Interviewer: How does a small protein grip a surface made largely of greasy side chains on helices, with only scattered charges? That is the problem at this site on the catalytic region of a Sphingobacteriaceae diacylglycerol kinase.

The target is: MNITASLKLYVLINRGSGNQQNDFEEVIRDFYRGTHVLHFFTLSKTSSVEEIRQDIIAFGPHRVLAVGGDGTVKLAAECLLETDIPLAIIPTGSANGMAKEINLKNNLKAALELAVNGTPKLIHALRVNGEFSIHLADIGINARIVKKFQYLDERGMIGYAKAAWQAIKRHKKMHVTVNAQGKSKSRKAEMVVIANGTSYGTGVKINKTGSLFDDQFEIVIVKWFSVLELLKMCFSFKTQFNPFKTEIIPTNYANLTIRENTSLQVDGEYIGKVKQVEVQLITDAVLLVCNNEKFKSEYA

The starting minibinder is: SEDEKNDEIVKEIFKEFRKSKKDPKKFAKWLERSYEKTKGNKKMLIWLALLLKAVAFSPDPKIASDEVREQAADFLLFIIENN

Designer: Every contact and effect I describe comes from predicted structures, and real binding may differ. The binder has 83 residues, so all higher numbers belong to the target, and the lower ones I mention are the binder's.

Interviewer: What happens with K43I and L45Y, in the binder's third helix?

Designer: Lys43 lies against Trp165 and Ile168 and hydrogen-bonds to the Lys169 backbone, while Leu45 touches Val227. The pair is predicted to weaken binding greatly, leaving no reliable bound arrangement. Isoleucine's side chain cannot make that hydrogen bond and tyrosine may be too bulky, so either could be responsible.

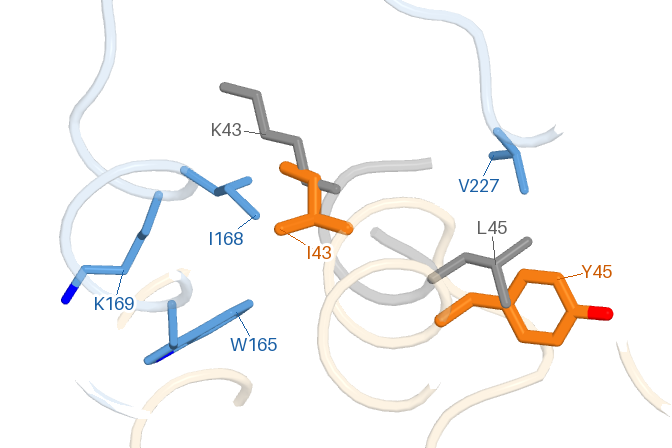
K43I and L45Y beside Trp165, Ile168, Lys169 and Val227, with old side chains gray, new ones orange and target residues blue. These views use one predicted model apiece and draw its polar contacts as dashes; the text follows the consensus of the predictions, so the two can differ.

Interviewer: And I46H with A54Q?

Designer: Ile46 meets Ile168 and Leu230, and Ala54 sits against Met157 and Tyr160. Predicted binding is far weaker, and the binder's placement becomes uncertain. Both replacements bring polar groups into greasy surroundings, where shedding water is probably costly.

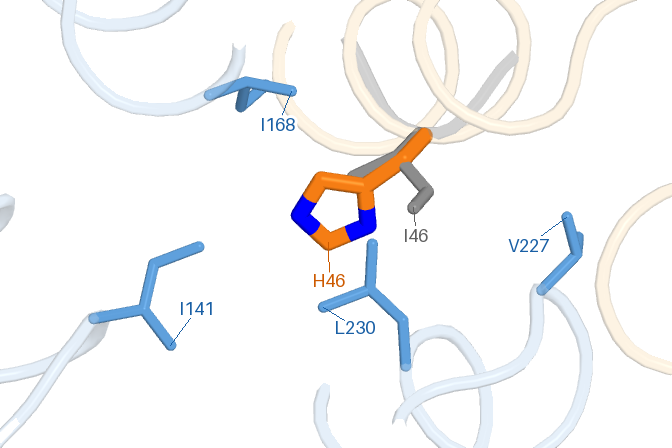
I46H, overlaid on the earlier pose, near Ile168, Val227 and Leu230.

Interviewer: What about D7E and L51A?

Designer: Asp7, in the first helix, hydrogen-bonds to Trp165 and forms a salt bridge with Lys169. Leu51 only grazes Met157 and Tyr160. This variant is predicted to weaken binding severely, with no dependable docking. Glutamate's extra carbon may misplace the charge, or alanine may remove support within the binder.

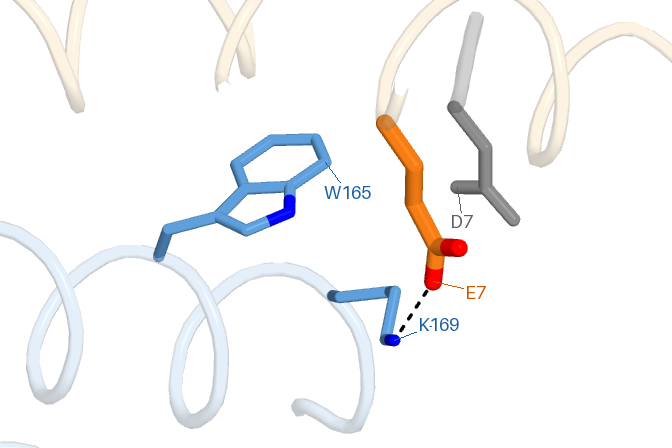
D7E beside Trp165 and Lys169.

Interviewer: How do F57Q and I80V fare?

Designer: Phe57 rests on Phe235, and Ile80, in the fourth helix, on Leu228, Leu231 and Phe237. Together the replacements are predicted to strengthen binding, making this the incumbent. Gln57 has no lasting contact, Val80 meets Leu231 and Lys232, and Leu51 now reaches Met157. Less bulk may let the helices settle, though the contacts offer no clear explanation.

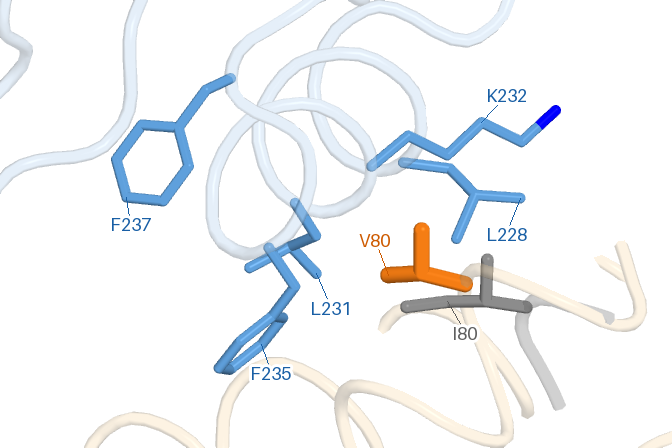
I80V among Leu228, Leu231, Lys232 and Phe237.

Interviewer: From there, what do F14L and K53E do?

Designer: Phe14 covers Met157, Ile158 and Ala161, while Lys53 brushes Leu231. Predicted binding is about the same, so neither is kept. The binder shifts, with Leu14 on Ile158, Ala161 and Lys162, and Glu53 on Phe235. Contacts gained and lost elsewhere may balance out.

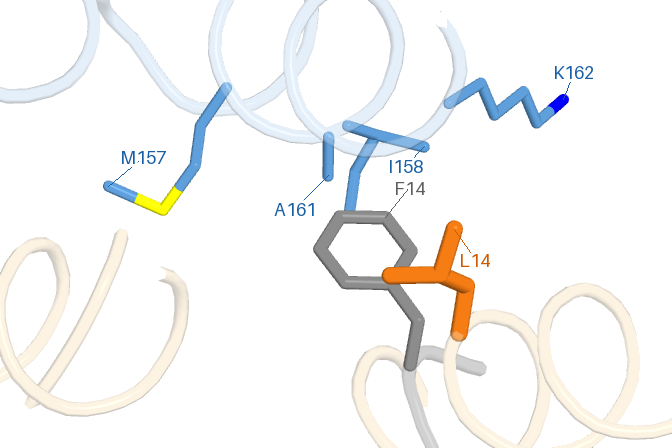
F14L near Met157, Ile158, Ala161 and Lys162.

Interviewer: And W47F with V80L?

Designer: Trp47 hydrogen-bonds to the Ala161 backbone and nestles against Ala164, Trp165 and Ile168. Val80 touches Leu231 and Lys232. The pair is predicted to weaken binding. Leu80 reaches more of the target, but Leu51 and Ala54 lose Met157. Phe47 stays in the same patch without tryptophan's ring NH, so the missing hydrogen bond is a plausible cause.

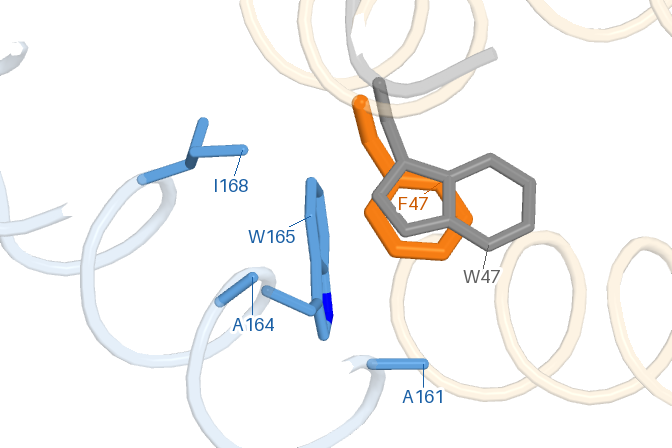
W47F beside Ala161, Ala164, Trp165 and Ile168.

Interviewer: What of R18Y and Q57M?

Designer: Arg18 leans on Ile158, and Gln57 has no regular partner. Binding is expected to stay much as it is, so the incumbent stands. Tyr18 keeps Ile158 and hydrogen-bonds to the Glu154 backbone, while Met57 skims Ser94. A new hydrogen bond may gain little when it merely replaces one to water.

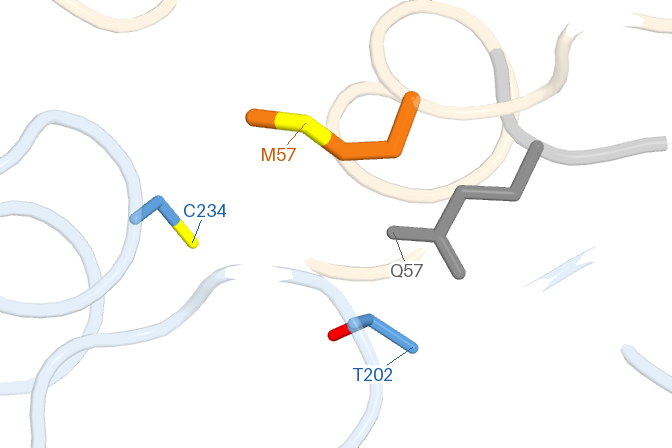
Q57M with Thr202 and Cys234.

Interviewer: Suppose the replacements are R18A and A73L?

Designer: Arg18 again starts on Ile158, and Ala73 makes no consistent contact. There is no appreciable change in predicted binding, and neither carries forward. Ala18 lets go of the target while Leu73 finds Phe235. Either these effects cancel or both are small.

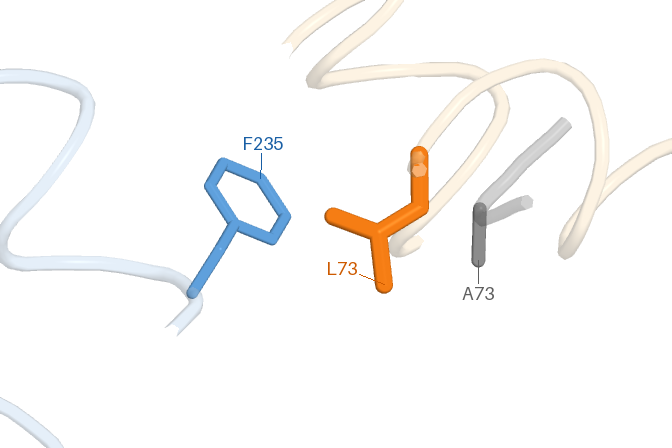
A73L beside Phe235.

Interviewer: How about F17I and K53I?

Designer: Phe17 presses on Met157, and Lys53 lightly touches Leu231. These replacements are predicted to weaken binding. Ile53 gains Leu230 and Cys234, but Ile17 disengages and the binder shifts, separating Leu50 from Ile168, Leu51 from Met157 and Ala54 from Tyr160. Those losses probably outweigh the local gain.

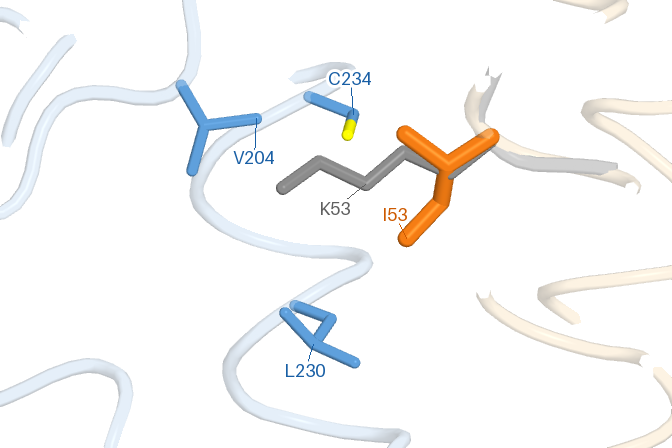
K53I near Val204, Leu230 and Cys234, with the old binder overlaid on the new pose.

Interviewer: And F14M with L50I?

Designer: Phe14 contacts Met157, Ile158 and Ala161, and Leu50 contacts Ile168 and Val227. Modelled binding holds roughly level, and the incumbent stays. Met14 retains Ile158 and Ala161, Ile50 meets Ile145 and Tyr160, and Lys21 picks up Glu154. Both replaced positions seem to accept another sizeable hydrophobic side chain.

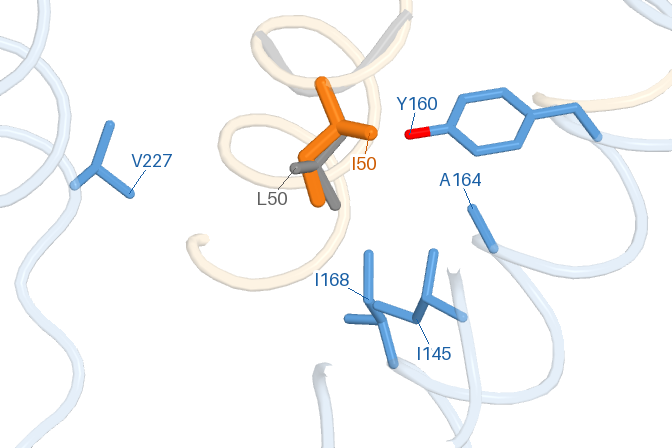
L50I among Ile145, Tyr160, Ile168 and Val227.

Interviewer: What happens with K21Y and S58E?

Designer: Lys21 and Ser58 sit in binder loops, neither steadily touching the target. The pair is predicted to strengthen binding greatly, and this variant becomes the incumbent. Tyr21, Glu58 and Val55 all now meet Met157. Phe17 gains Ile158 and Lys43 bonds to the His171 backbone, although Phe14, Lys43 and Trp47 each give up some packing. Enclosing the methionine with a ring and glutamate's carbon stem may explain the gain, but neither replacement can be credited alone.

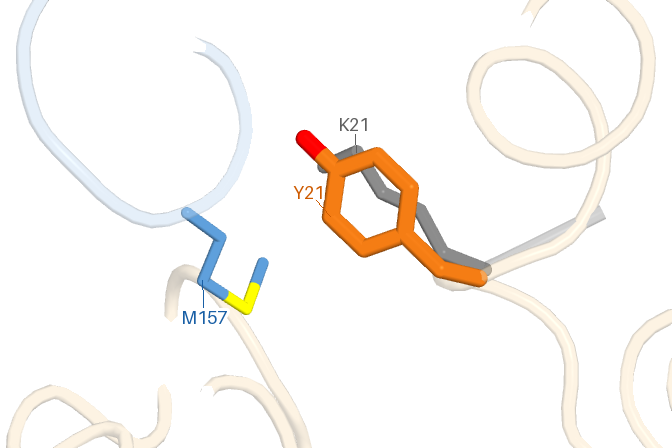
K21Y beside Met157, with the old binder overlaid on the new pose.

Interviewer: On that background, what about I46D and W47F?

Designer: Ile46 only brushes Ile168 and Val227, while Trp47 bonds to the Ala161 backbone and lies against Ala164 and Trp165. A large loss of binding is predicted, with no trustworthy placement. Beyond the lost hydrogen bond, a charge at 46 probably suits its hydrophobic neighbors poorly.

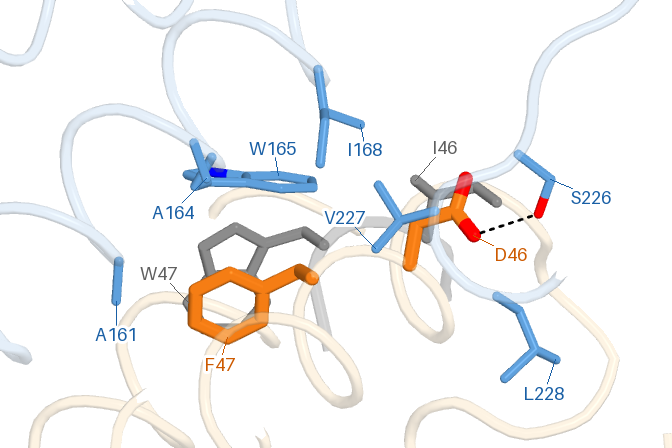
W47F and I46D near Ala161, Trp165, Ile168 and Val227.

Interviewer: And F14A with F17K?

Designer: Both phenylalanines touch Ile158, and Phe14 also meets Ala161. Replacing them this way is predicted to weaken binding sharply. Ala14 and Lys17 scarcely reach the target, and Lys43 loses its bond to His171. New contacts around Trp165 and Ile168 apparently cannot make up for uncovering Ile158.

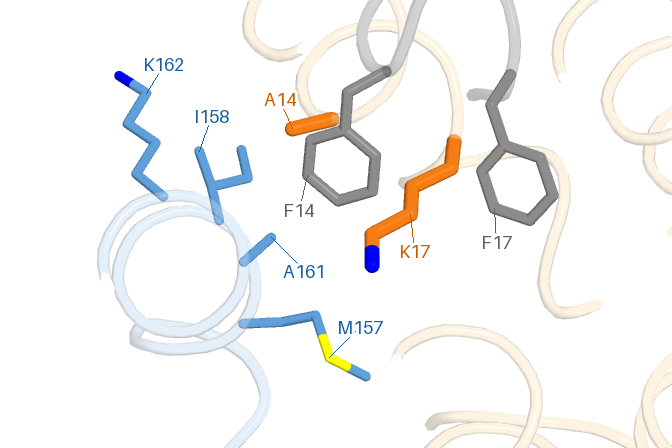
F14A and F17K beside Met157, Ile158, Ala161 and Lys162.

Interviewer: What do I46S and A54Y do?

Designer: Ile46 skims Ile168 and Val227, and Ala54 rests on Tyr160. Here the prediction is weaker binding. Ser46 just reaches Val227, while Tyr54 spreads across Met157, Tyr160 and Ala161. The ring may crowd that patch, or serine may remove useful hydrophobic bulk.

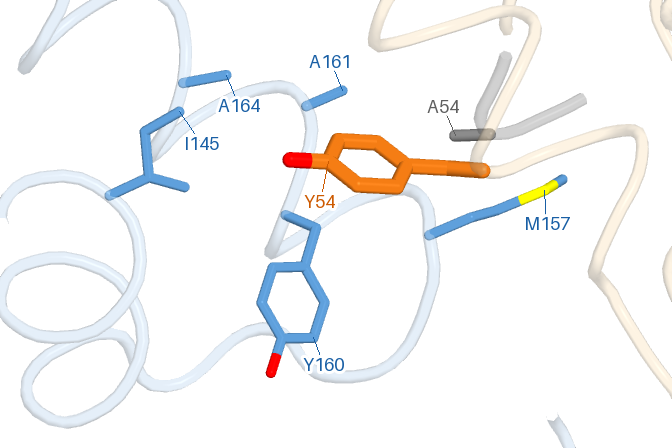
A54Y among Ile145, Met157, Tyr160 and Ala161.

Interviewer: How do K42M and K43D fare?

Designer: Lys42 grazes Trp224. Lys43 lies along Ile168 and hydrogen-bonds to the backbones of Lys169 and His171. The variant is predicted to weaken binding. Met42 makes only glancing contacts. Asp43 keeps Ile168 and bonds to Trp224, but it cannot donate hydrogen bonds to backbone carbonyls as lysine does, which likely matters.

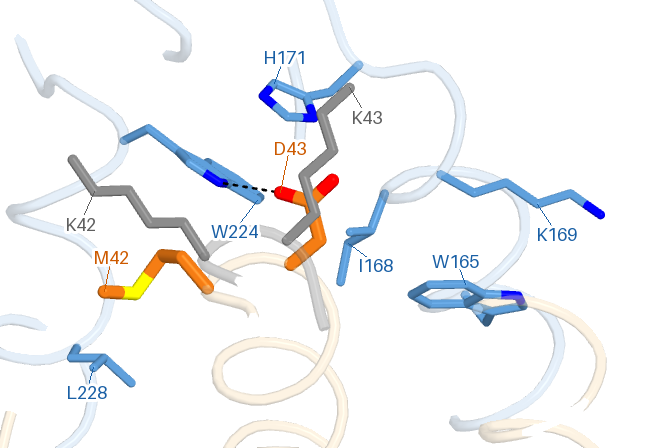
K43D and K42M near Ile168, Lys169, His171 and Trp224.

Interviewer: And K43D with V55T?

Designer: Lys43 starts with those same partners, and Val55 touches Met157. Binding is again expected to weaken. Thr55 keeps Met157, and Asp43 lies against Trp165 and Ile168 without the backbone bonds. That loss is shared by both aspartate variants and points toward position 43, though neither isolates it.

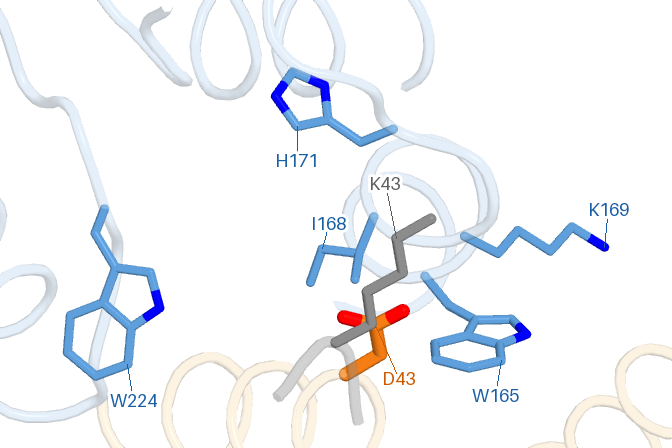
K43D beside Trp165, Ile168, Lys169 and His171.

Interviewer: Which design comes out best overall?

Designer: The one carrying F57Q, I80V, K21Y and S58E. It is predicted to bind far more strongly than the start, with a confidently modelled interface.

Its sequence is: SEDEKNDEIVKEIFKEFRKSYKDPKKFAKWLERSYEKTKGNKKMLIWLALLLKAVAQEPDPKIASDEVREQAADFLLFIVENN

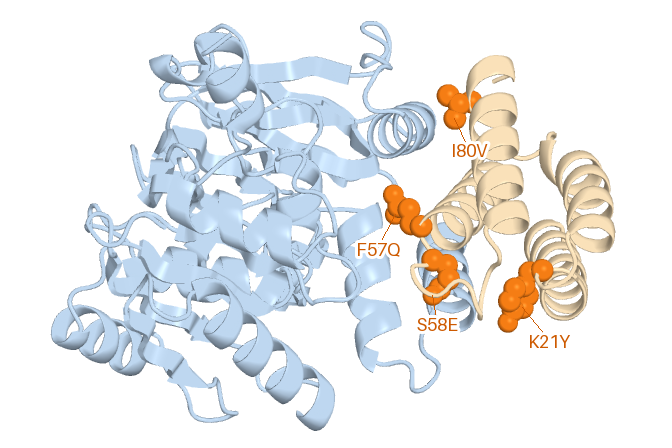
The whole final complex, with the target pale blue, the binder pale orange and side chains that differ from the start as orange spheres.

Interviewer: So what does this target want from a binder?

Designer: The predictions favor enclosing Met157 with Tyr21, Val55 and Glu58, and covering Ile158 with Phe17 and a large hydrophobic residue at 14, where leucine and methionine also seem acceptable. Around Trp165 they favor greasy contact from Val10 and Met44, together with well-placed polar groups: Asp7 for Trp165 and Lys169, Trp47 for the Ala161 backbone, and Lys43 for the backbones of Lys169 and His171. Leu76 and Val80 supply hydrophobic contact with Phe235 and Leu228, while positions 18 and 57 appear tolerant.

Because the replacements come in pairs, single-position lessons are inferences. Still, the predictions favor keeping 46 hydrophobic and 54 small, and avoiding an acid at 43, phenylalanine at 47, or the loss of hydrophobic bulk at 14 and 17 together.